# Designing an antibody Fv against ribosomal protein eL38

The target is large ribosomal subunit protein eL38 from Saccharomycetales.

Target sequence (residues named without a prefix): MAREITDIKQFVELARRSDVKTATIKTHTISKSNGKKVNQTKFKVRGTKYLYTLIVNDEGKAKKLVQALPPTLKVTQV

Starting Fv (heavy chain H: and light chain L:, each numbered sequentially): VH: EVQLVESGGGLVQPGGSLRLSCAASEFTPHFIEYSWVRQAPGKGLEWVSVISSSGSTDYADSVKGRFTISRDSSKNTLYLQMNSLRAEDTAVYYCARRNIIEQRTYWGQGTLVTVSS VL: DIQMTQPPSPLFASVGDRVTITCRASQSISSFLAWYQQKPGKAPKLLIYKASSLQSGVPSRFSGSGSETEFTLTISSLQPDDFATYYCQQFFSDPYTFGQGTKVEIK

Backbone model:
């Protein structure tokens, strides 16, 4: 079951849970209403019950999020 | 597999300029940092510069103000513009590519820059 | 800047020895550390990424451990092909500094 998280701090705390072993990162290109294209990056962590998703559109914030994730977490880019 | 090929090295006099190129087999737009790394003869590896997917750059203090890293995504090419060259800039220059998520690095074979009268 | 310190070169060893090379960071770098092998006239070769992950095609006698400030590259049974210079590099904060290198030489 999927749940969207909007608070980065809350997402990092979820990623530290003992039942969370993996994270996946995927970037999509989306079109804005003004015709411009932007990148949307989704971070997903799998718990025993839920797949938690955080959306990050800024690559600098995405880099810092990766650095804040637990070193024991297996992170893959899809 | 990502392949990186450096070119543009050669002999140049002190105070001169040289532009290095690095052709990449792929130029992926996300979570990739490209770096220049150099190695003076008989010495260790020294990080020189980095450019991120967003275009942010940084430089080692020893080259700041003299070297400029850039890229041209349409040509899958990374550049290092080297100005005001000094004898201590003599080195093999490598380009390197790192995915900031997976932390794997790929290296080119290097190109030699010799700064001598 | 984050300084990376490796023990003085050279490190003398015999084929079959367990070889341990350390790398110390001047501040915490979490697990953002790579180990490279370099032979004369060649580009560096990635051995270990993220402190402990073995790169594809690298023999299993190589392993990495540590986090934060203290890191270790271990060669469980040294082979003739392993006489080379080994570098660590941190990727926590630019400039992405290297250790000065540790050359493993025949005893």
């Amino acid at each position: 079951m999927a749940r969207e998280i909007t608070d980065i701090k809350q997402f990092v705390e979820l990623a530290r849970r003992s039942d969370v072993k993996t994270a996946t990162i995927k970037t999509h290109t989306i079109s804005k209403s003004n015709g411009k294209k932007v990148n949307q990056t989704k971070f997903k962590v799998r718990g025993t019950k839920y797949l938690y998703t955080l959306i990050v559109n800024d690559e600098g914030k995405a880099k810092k999020l990766v650095q804040a994730l637990p070193p024991t977490l297996k992170v893959t880019q899809v | 597999e990502v392949q990186l090929v450096e070119s543009g090295g050669g002999l140049v006099q002190p105070g001169g300029s040289l532009r290095l190129s690095c052709a990449a087999s792929e130029f992926t737009p996300h979570f990739i940092e490209y770096s220049w790394v150099r190695q003076a003869p008989g010495k260790g590896l020294e990080w020189v510069s980095v450019i991120s997917s967003s275009g942010s750059t940084d430089y080692a203090d020893s080259v700041k103000g003299r070297f400029t890293i850039s890229r041209d995504s349409s040509k899958n090419t990374l550049y290092l513009q080297m100005n005001s060259l000094r004898a201590e800039d003599t080195a093999v220059y490598y380009c390197a590519r790192r995915n900031i998520i997976e932390q794997r690095t790929y290296w080119g074979q290097g190109t030699l820059v010799t700064v001598s009268s | 800047d984050i300084q990376m310190t490796q023990p003085p070169s050279p490190l003398f060893a015999s084929v079959g020895d367990r070889v341990t090379i350390t790398c110390r960071a001047s501040q915490s770098i979490s697990s953002f550390l790579a180990w490279y092998q370099q032979k004369p006239g060649k580009a560096p070769k990635l051995l270990i990424y993220k402190a402990s992950s073995l790169q594809s095609g690298v023999p299993s006698r190589f392993s990495g451990s540590g986090s934060e400030t203290e890191f270790t590259l271990t060669i469980s049974s040294l082979q003739p092909d392993d006489f080379a210079t080994y570098y660590c590099q941190q990727f926590f904060s630019d400039p992405y500094t290297f250790g000065q290198g540790t050359k493993v030489e025949i005893k």

All structures and binding outcomes here are computed predictions, not measurements.

## 1. L:D94N

L:Asp94, in CDR-L3, has no steady contact with the target. Does removing its charge matter?

Result: The variant is a better predicted binder and becomes the incumbent, the design that further swaps build on. L:Asn94 makes no steady contact either, so direct contacts do not explain the gain.

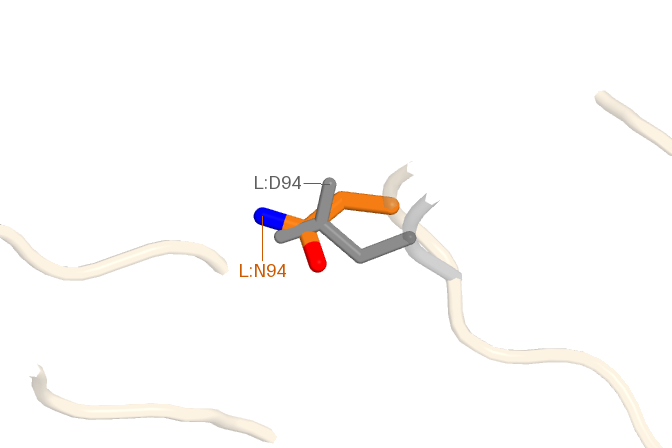
L:D94N, with the old side chain gray and the new one orange; target residues, blue in close-ups, are too distant to appear. Throughout, dashed lines are the polar contacts of just the one model drawn; the discussion ignores those that don't recur across predictions.

## 2. H:F31R

H:Phe31, in CDR-H1, rests against target Thr41, Glu59 and Ala62, with a backbone hydrogen bond to Glu59. Can arginine take its place?

Result: A large predicted loss, and the incumbent stays. No reliable bound arrangement emerges. Despite the nearby glutamate, this spot probably prefers a nonpolar side chain.

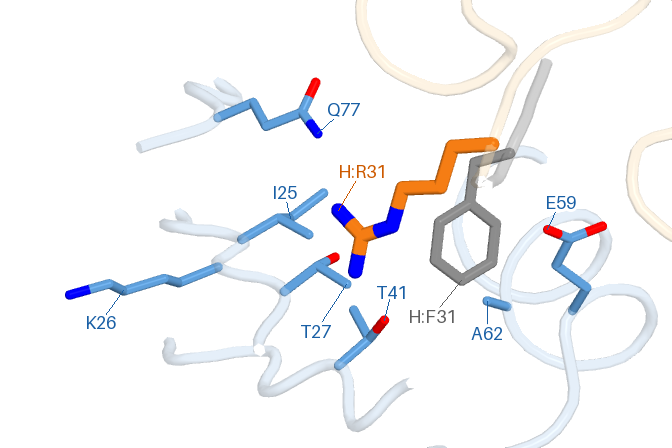
H:F31R overlaid on the earlier design's pose, with target residues including Thr41, Glu59 and Ala62.

## 3. L:F92R

L:Phe92, in CDR-L3, forms a backbone hydrogen bond with target Gln67. What does arginine do here?

Result: Predicted binding is about the same, so the incumbent stands. L:Arg92 keeps the bond, which suggests that the aromatic ring is dispensable.

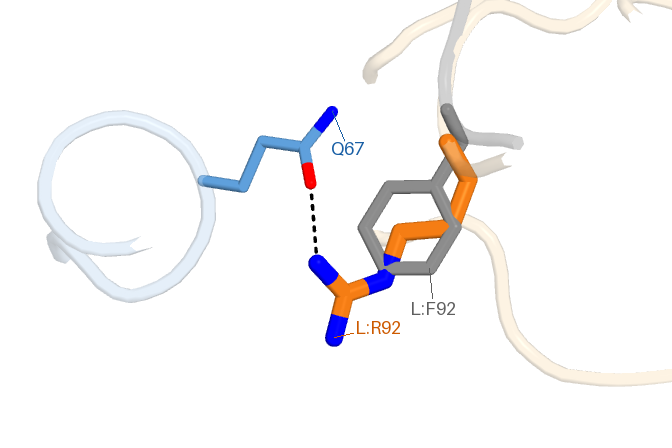
L:F92R beside target Gln67.

## 4. H:F31Y and H:N99V

H:Phe31 lies against target Thr41, Glu59 and Ala62, while H:Asn99 in CDR-H3 grazes Gln77. What if the first gains a hydroxyl and the second turns nonpolar?

Result: The modelled interaction gets much weaker, and neither swap is kept. The variant cannot be placed with confidence. Burying a hydroxyl may be costly, but either swap could be responsible.

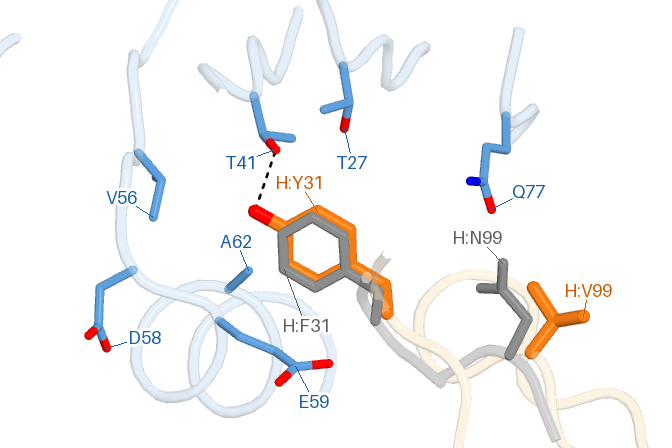
H:F31Y and H:N99V, with target residues including Thr41, Glu59, Ala62 and Gln77.

## 5. H:F31T and H:I101M

H:Ile101, in CDR-H3, nestles against target Ile25, Val66 and Gln77. How does flexible methionine fare there, with small threonine replacing H:Phe31 beside Glu59 and Ala62?

Result: This is a far poorer predicted binder, and the incumbent remains. Its binding geometry is uncertain. Nonpolar packing may suffer at either site or both.

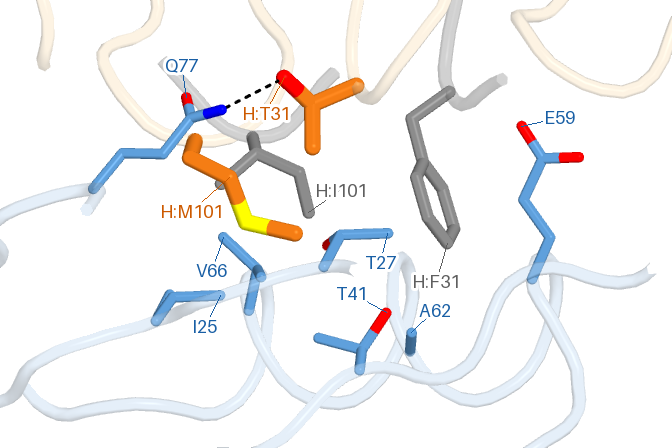
H:F31T and H:I101M, with target residues including Ile25, Glu59, Ala62 and Val66.

## 6. L:F92D

Return to L:Phe92 and its backbone bond to target Gln67. What happens with aspartate?

Result: A predicted loss, so phenylalanine stays. The model settles on no dependable pose. Since arginine is tolerated, the trouble may be aspartate's negative charge or short reach.

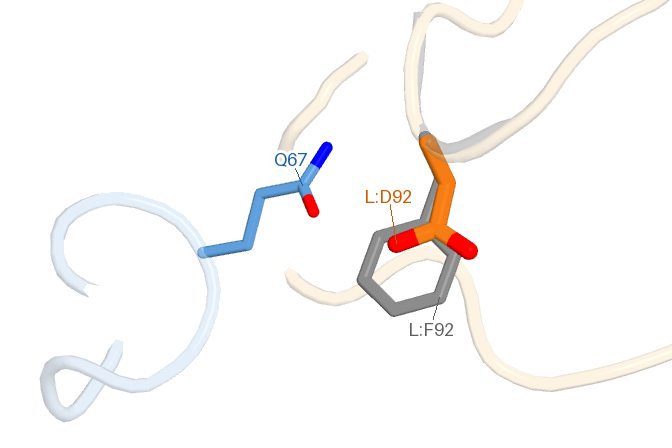
L:F92D overlaid on the earlier design's pose, beside target Gln67.

## 7. H:P29N and H:F31L

In CDR-H1, H:Pro29 brushes target Glu59, and H:Phe31 contacts Thr41, Glu59 and Ala62. What comes of asparagine and leucine in their places?

Result: The modelled interaction gets stronger, and both swaps join the incumbent. H:Asn29 has no steady contact, while H:Leu31 lies against Glu59 and keeps the backbone bond. Elsewhere, H:Ser54 gains a hydrogen bond to Glu59 and H:Glu102 meets Gln77. Leucine may preserve nonpolar character while losing proline lets the loop adjust, but their contributions cannot be separated.

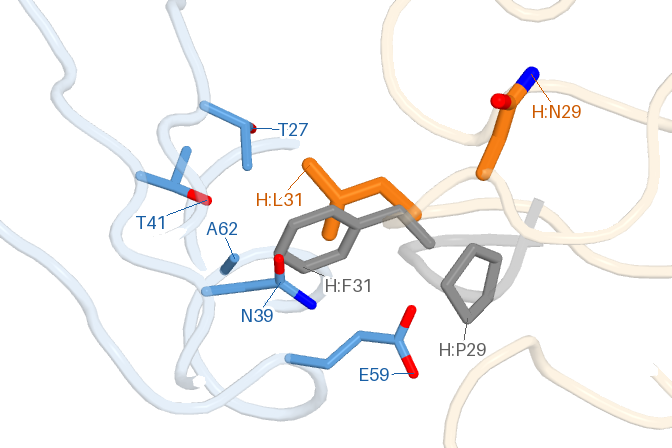
H:P29N and H:F31L, with target Thr27, Asn39, Thr41, Glu59 and Ala62.

## 8. L:F32R

L:Phe32, in CDR-L1, leans on Val66 and Gln67 of the target's helix. Would arginine serve?

Result: The variant is a poorer predicted binder and is set aside. L:Arg32 touches Gln67 but not Val66, and several heavy-chain contacts shift. Lost nonpolar contact may be the cost in this background.

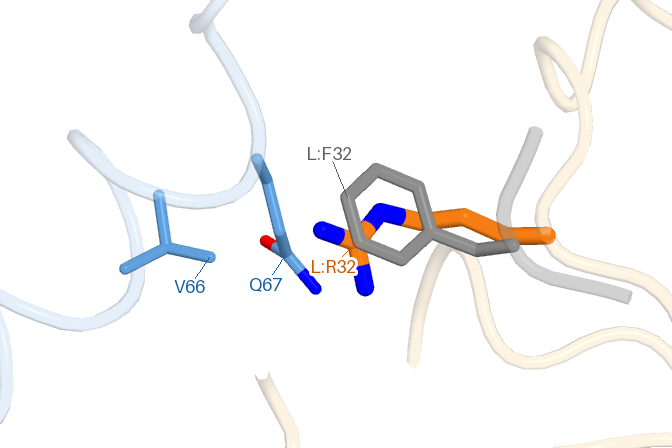
L:F32R beside target Val66 and Gln67.

## 9. H:D58Y

H:Asp58, in CDR-H2, has no lasting contact with the target. Does tyrosine make a difference there?

Result: A large predicted loss leaves the incumbent in place. No trustworthy pose emerges, and the contacts offer no explanation.

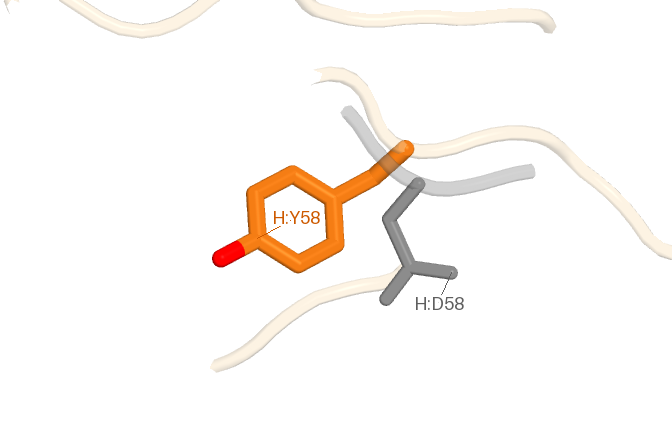
H:D58Y, with no target residue near enough to draw.

## 10. H:S54T, H:D58Y and L:N94D

H:Ser54, in CDR-H2, sits against target Glu59, with backbone and side-chain hydrogen bonding. Neither H:Asp58 nor L:Asn94 steadily touches the target. What if all three change?

Result: The modelled interaction gets far weaker, and nothing is carried forward. The pose is unresolved. The loss fits the earlier showing of H:Tyr58 and L:Asp94, leaving threonine's share unknown.

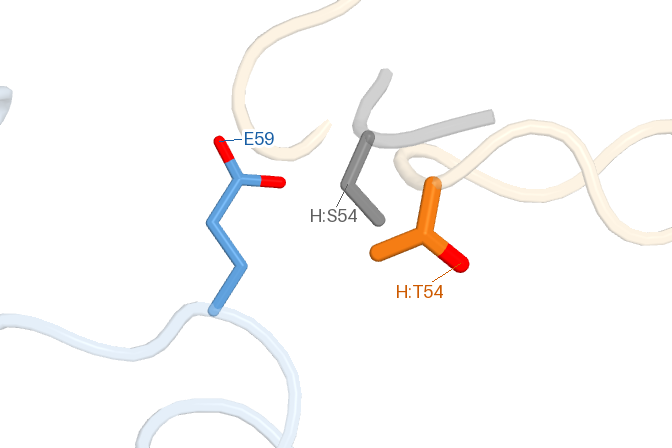
H:S54T beside target Glu59.

## 11. H:S54T

Now take H:Ser54 alone, hydrogen-bonded to target Glu59. Threonine keeps the hydroxyl and adds a methyl group. What follows?

Result: A predicted loss, so serine stays. H:Thr54 only skims Glu59 and Gly60, and H:His30 picks up a hydrogen bond to Glu59. The branched side chain may hinder a close approach in this setting.

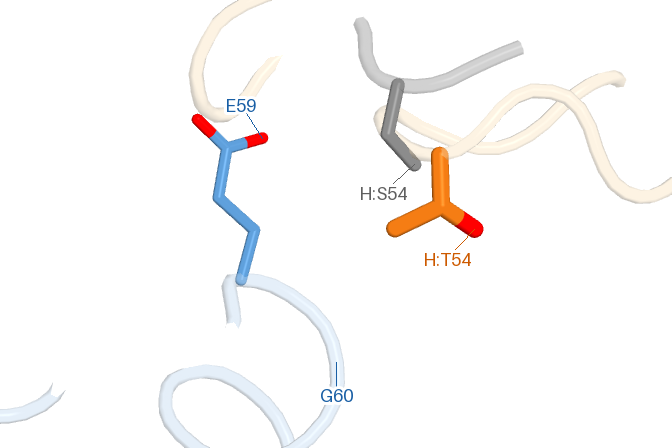
H:S54T with target Glu59 and Gly60.

## 12. H:S54T and L:F32R

H:Ser54 bonds to target Glu59, while L:Phe32 covers Val66 and Gln67 farther along the helix. How do the two swaps behave together?

Result: The pair makes a much poorer predicted binder and is dropped. The model cannot place it reliably, perhaps because both ends of its hold on the helix are disturbed.

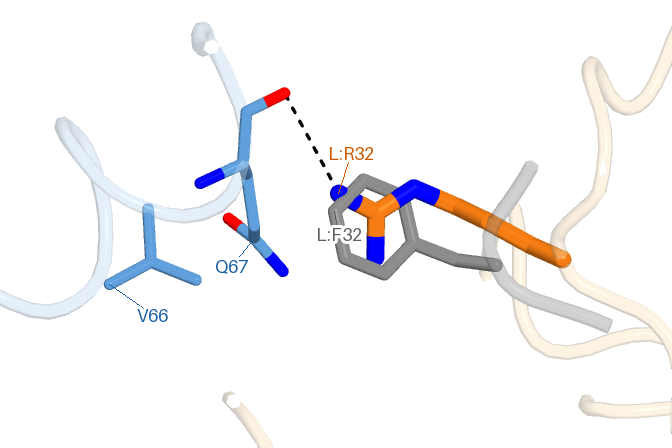
L:F32R with target Val66 and Gln67.

## 13. H:H30N

H:His30, in CDR-H1, lies on the target's strands, touching Thr27 and Asn39 and hydrogen-bonding to Asn39 and Thr41. Can asparagine stand in?

Result: The modelled interaction is essentially unchanged, and the incumbent keeps histidine. H:Asn30 retains the packing without those bonds. Glu59 gains bonds to H:Ser52 and H:Ser53 and loses its bond to H:Leu31, so the changes may offset each other.

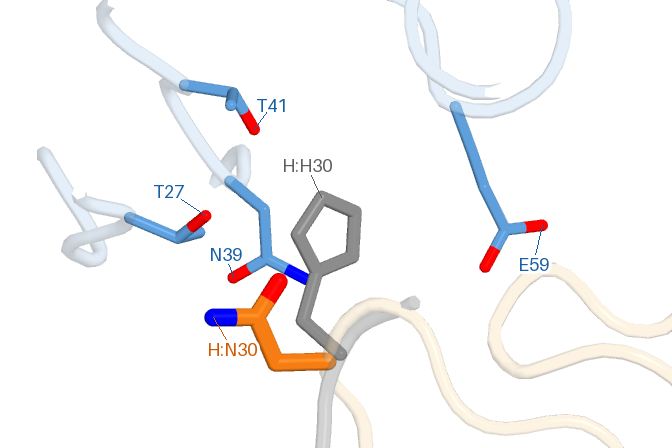
H:H30N with target Thr27, Asn39, Thr41 and Glu59.

## 14. H:E102T

H:Glu102, in CDR-H3, rests on target Gln77. What does shorter, uncharged threonine bring?

Result: A predicted gain, and a new incumbent. H:Thr102 hardly reaches Gln77. H:Ser53 gains a backbone bond to Glu59, while H:Leu31 loses its backbone bond and H:Ser54 its side-chain bond there. These contacts do not clearly explain the gain, though shedding a charge may help.

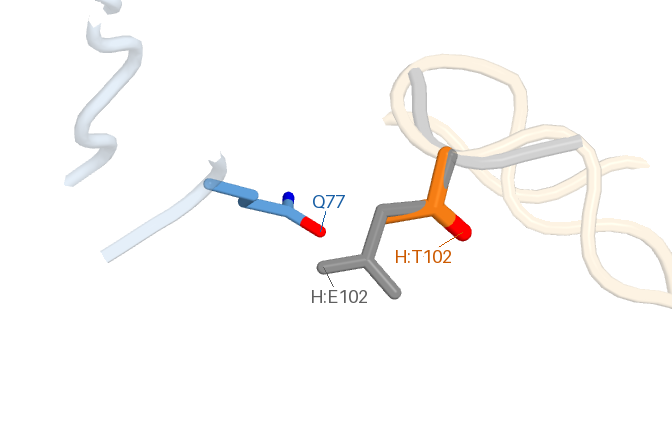
H:E102T beside target Gln77.

## 15. H:S54T and H:D58Y

H:Ser54 now holds target Glu59 through packing and a backbone bond, and H:Asp58 still has no steady target partner. How do threonine and tyrosine fare in this background?

Result: The modelled interaction gets much weaker, and the incumbent holds. H:Thr54 merely grazes Gly60, and H:Tyr58 finds no steady contact. H:His30 gains a bond to Glu59, but H:Ser53 loses its own and H:Ile101 leaves Gln77. A shifted CDR-H2 is a plausible cause.

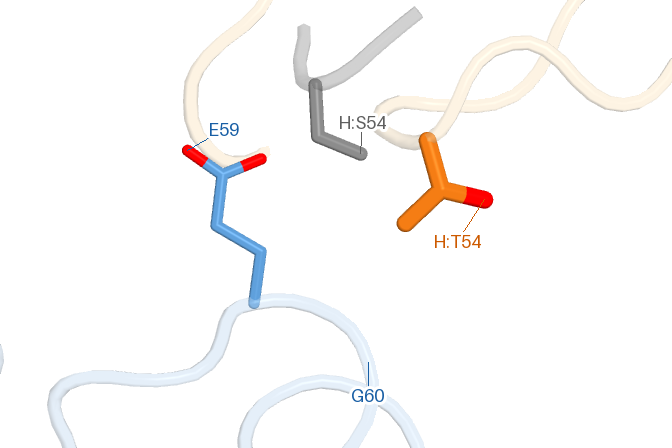
H:S54T near target Glu59 and Gly60.

## 16. H:S54T, H:R98F and L:F32R

H:Ser54 engages target Glu59, and L:Phe32 touches Val66 and Gln67. H:Arg98, in CDR-H3, sits near target Lys63, which is also positive. What do these swaps do together?

Result: The variant is a better predicted binder, and all three swaps are kept. H:Thr54 rests on Glu59 and L:Arg32 on Gln67, while H:Phe98 has no steady contact. H:Leu31 regains its Glu59 bond and reaches Ala62, and H:His30 meets Gln40. Bonds from H:His30 to Asn39, H:Ser53 to Glu59 (backbone) and L:Phe92 to Gln67 are lost.

Relief of repulsion with Lys63 is a likely contributor, since the other two swaps fare badly in variant 12. However, that variant also lacks H:E102T, and H:R98F is never tested alone.

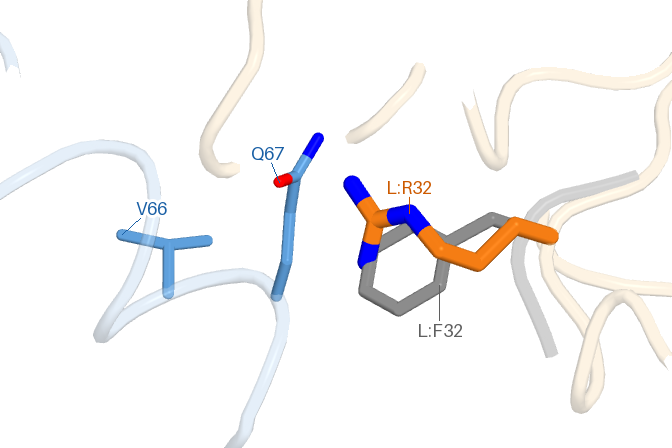
L:F32R next to target Val66 and Gln67.

## What does this target want from a binder?

Variant 16 is the best overall and a far better predicted binder than the start. It carries H:P29N, H:F31L, H:S54T, H:R98F, H:E102T, L:F32R and L:D94N.

Final sequence: VH: EVQLVESGGGLVQPGGSLRLSCAASEFTNHLIEYSWVRQAPGKGLEWVSVISSTGSTDYADSVKGRFTISRDSSKNTLYLQMNSLRAEDTAVYYCARFNIITQRTYWGQGTLVTVSS VL: DIQMTQPPSPLFASVGDRVTITCRASQSISSRLAWYQQKPGKAPKLLIYKASSLQSGVPSRFSGSGSETEFTLTISSLQPDDFATYYCQQFFSNPYTFGQGTKVEIK

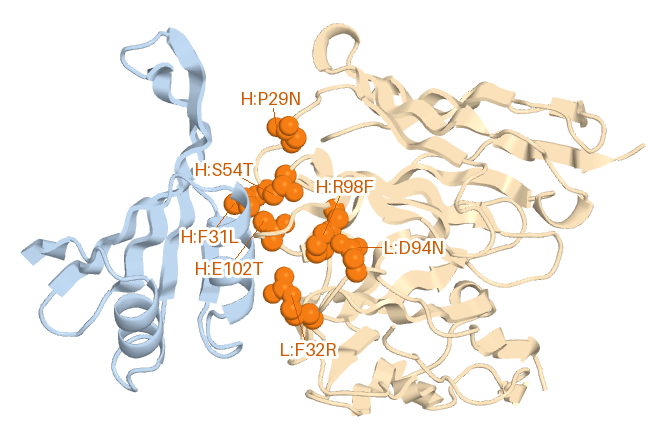
The final complex, with the target pale blue, the binder pale orange and side chains that differ from the start as orange spheres.

The confidently modelled final interface centres on the target's helix. H:Leu31 lies against Glu59, Ala62 and Lys63, H:Ser53 hydrogen-bonds to Glu59, and H:Thr54 packs against it. H:Glu33 forms a salt bridge with Lys63, H:Ile100 covers Lys63 and Val66, and L:Arg32 meets Gln67. On the strands, H:His30 spans Thr27, His28, Asn39 and Gln40 and bonds to Thr41, H:Ile101 touches Ile25 and Gln77, and H:Asn99 bonds to Gln77.

The predictions favor a nonpolar side chain at H:31, hydrogen-bond partners around Glu59, and an acidic partner for Lys63, probably without a positive neighbour. They accept histidine or asparagine at H:30 and prefer the neutral residues tried at L:94 and H:102 to acidic ones. The CDR-H3 isoleucines suit their nonpolar patch, although no variant isolates them or H:Glu33.

The predictions disfavor arginine at H:31, aspartate at L:92 and tyrosine at H:58. H:Thr54 and L:Arg32 depend on context: each is a predicted loss alone, and they appear in a gain only alongside H:Phe98 and H:Thr102.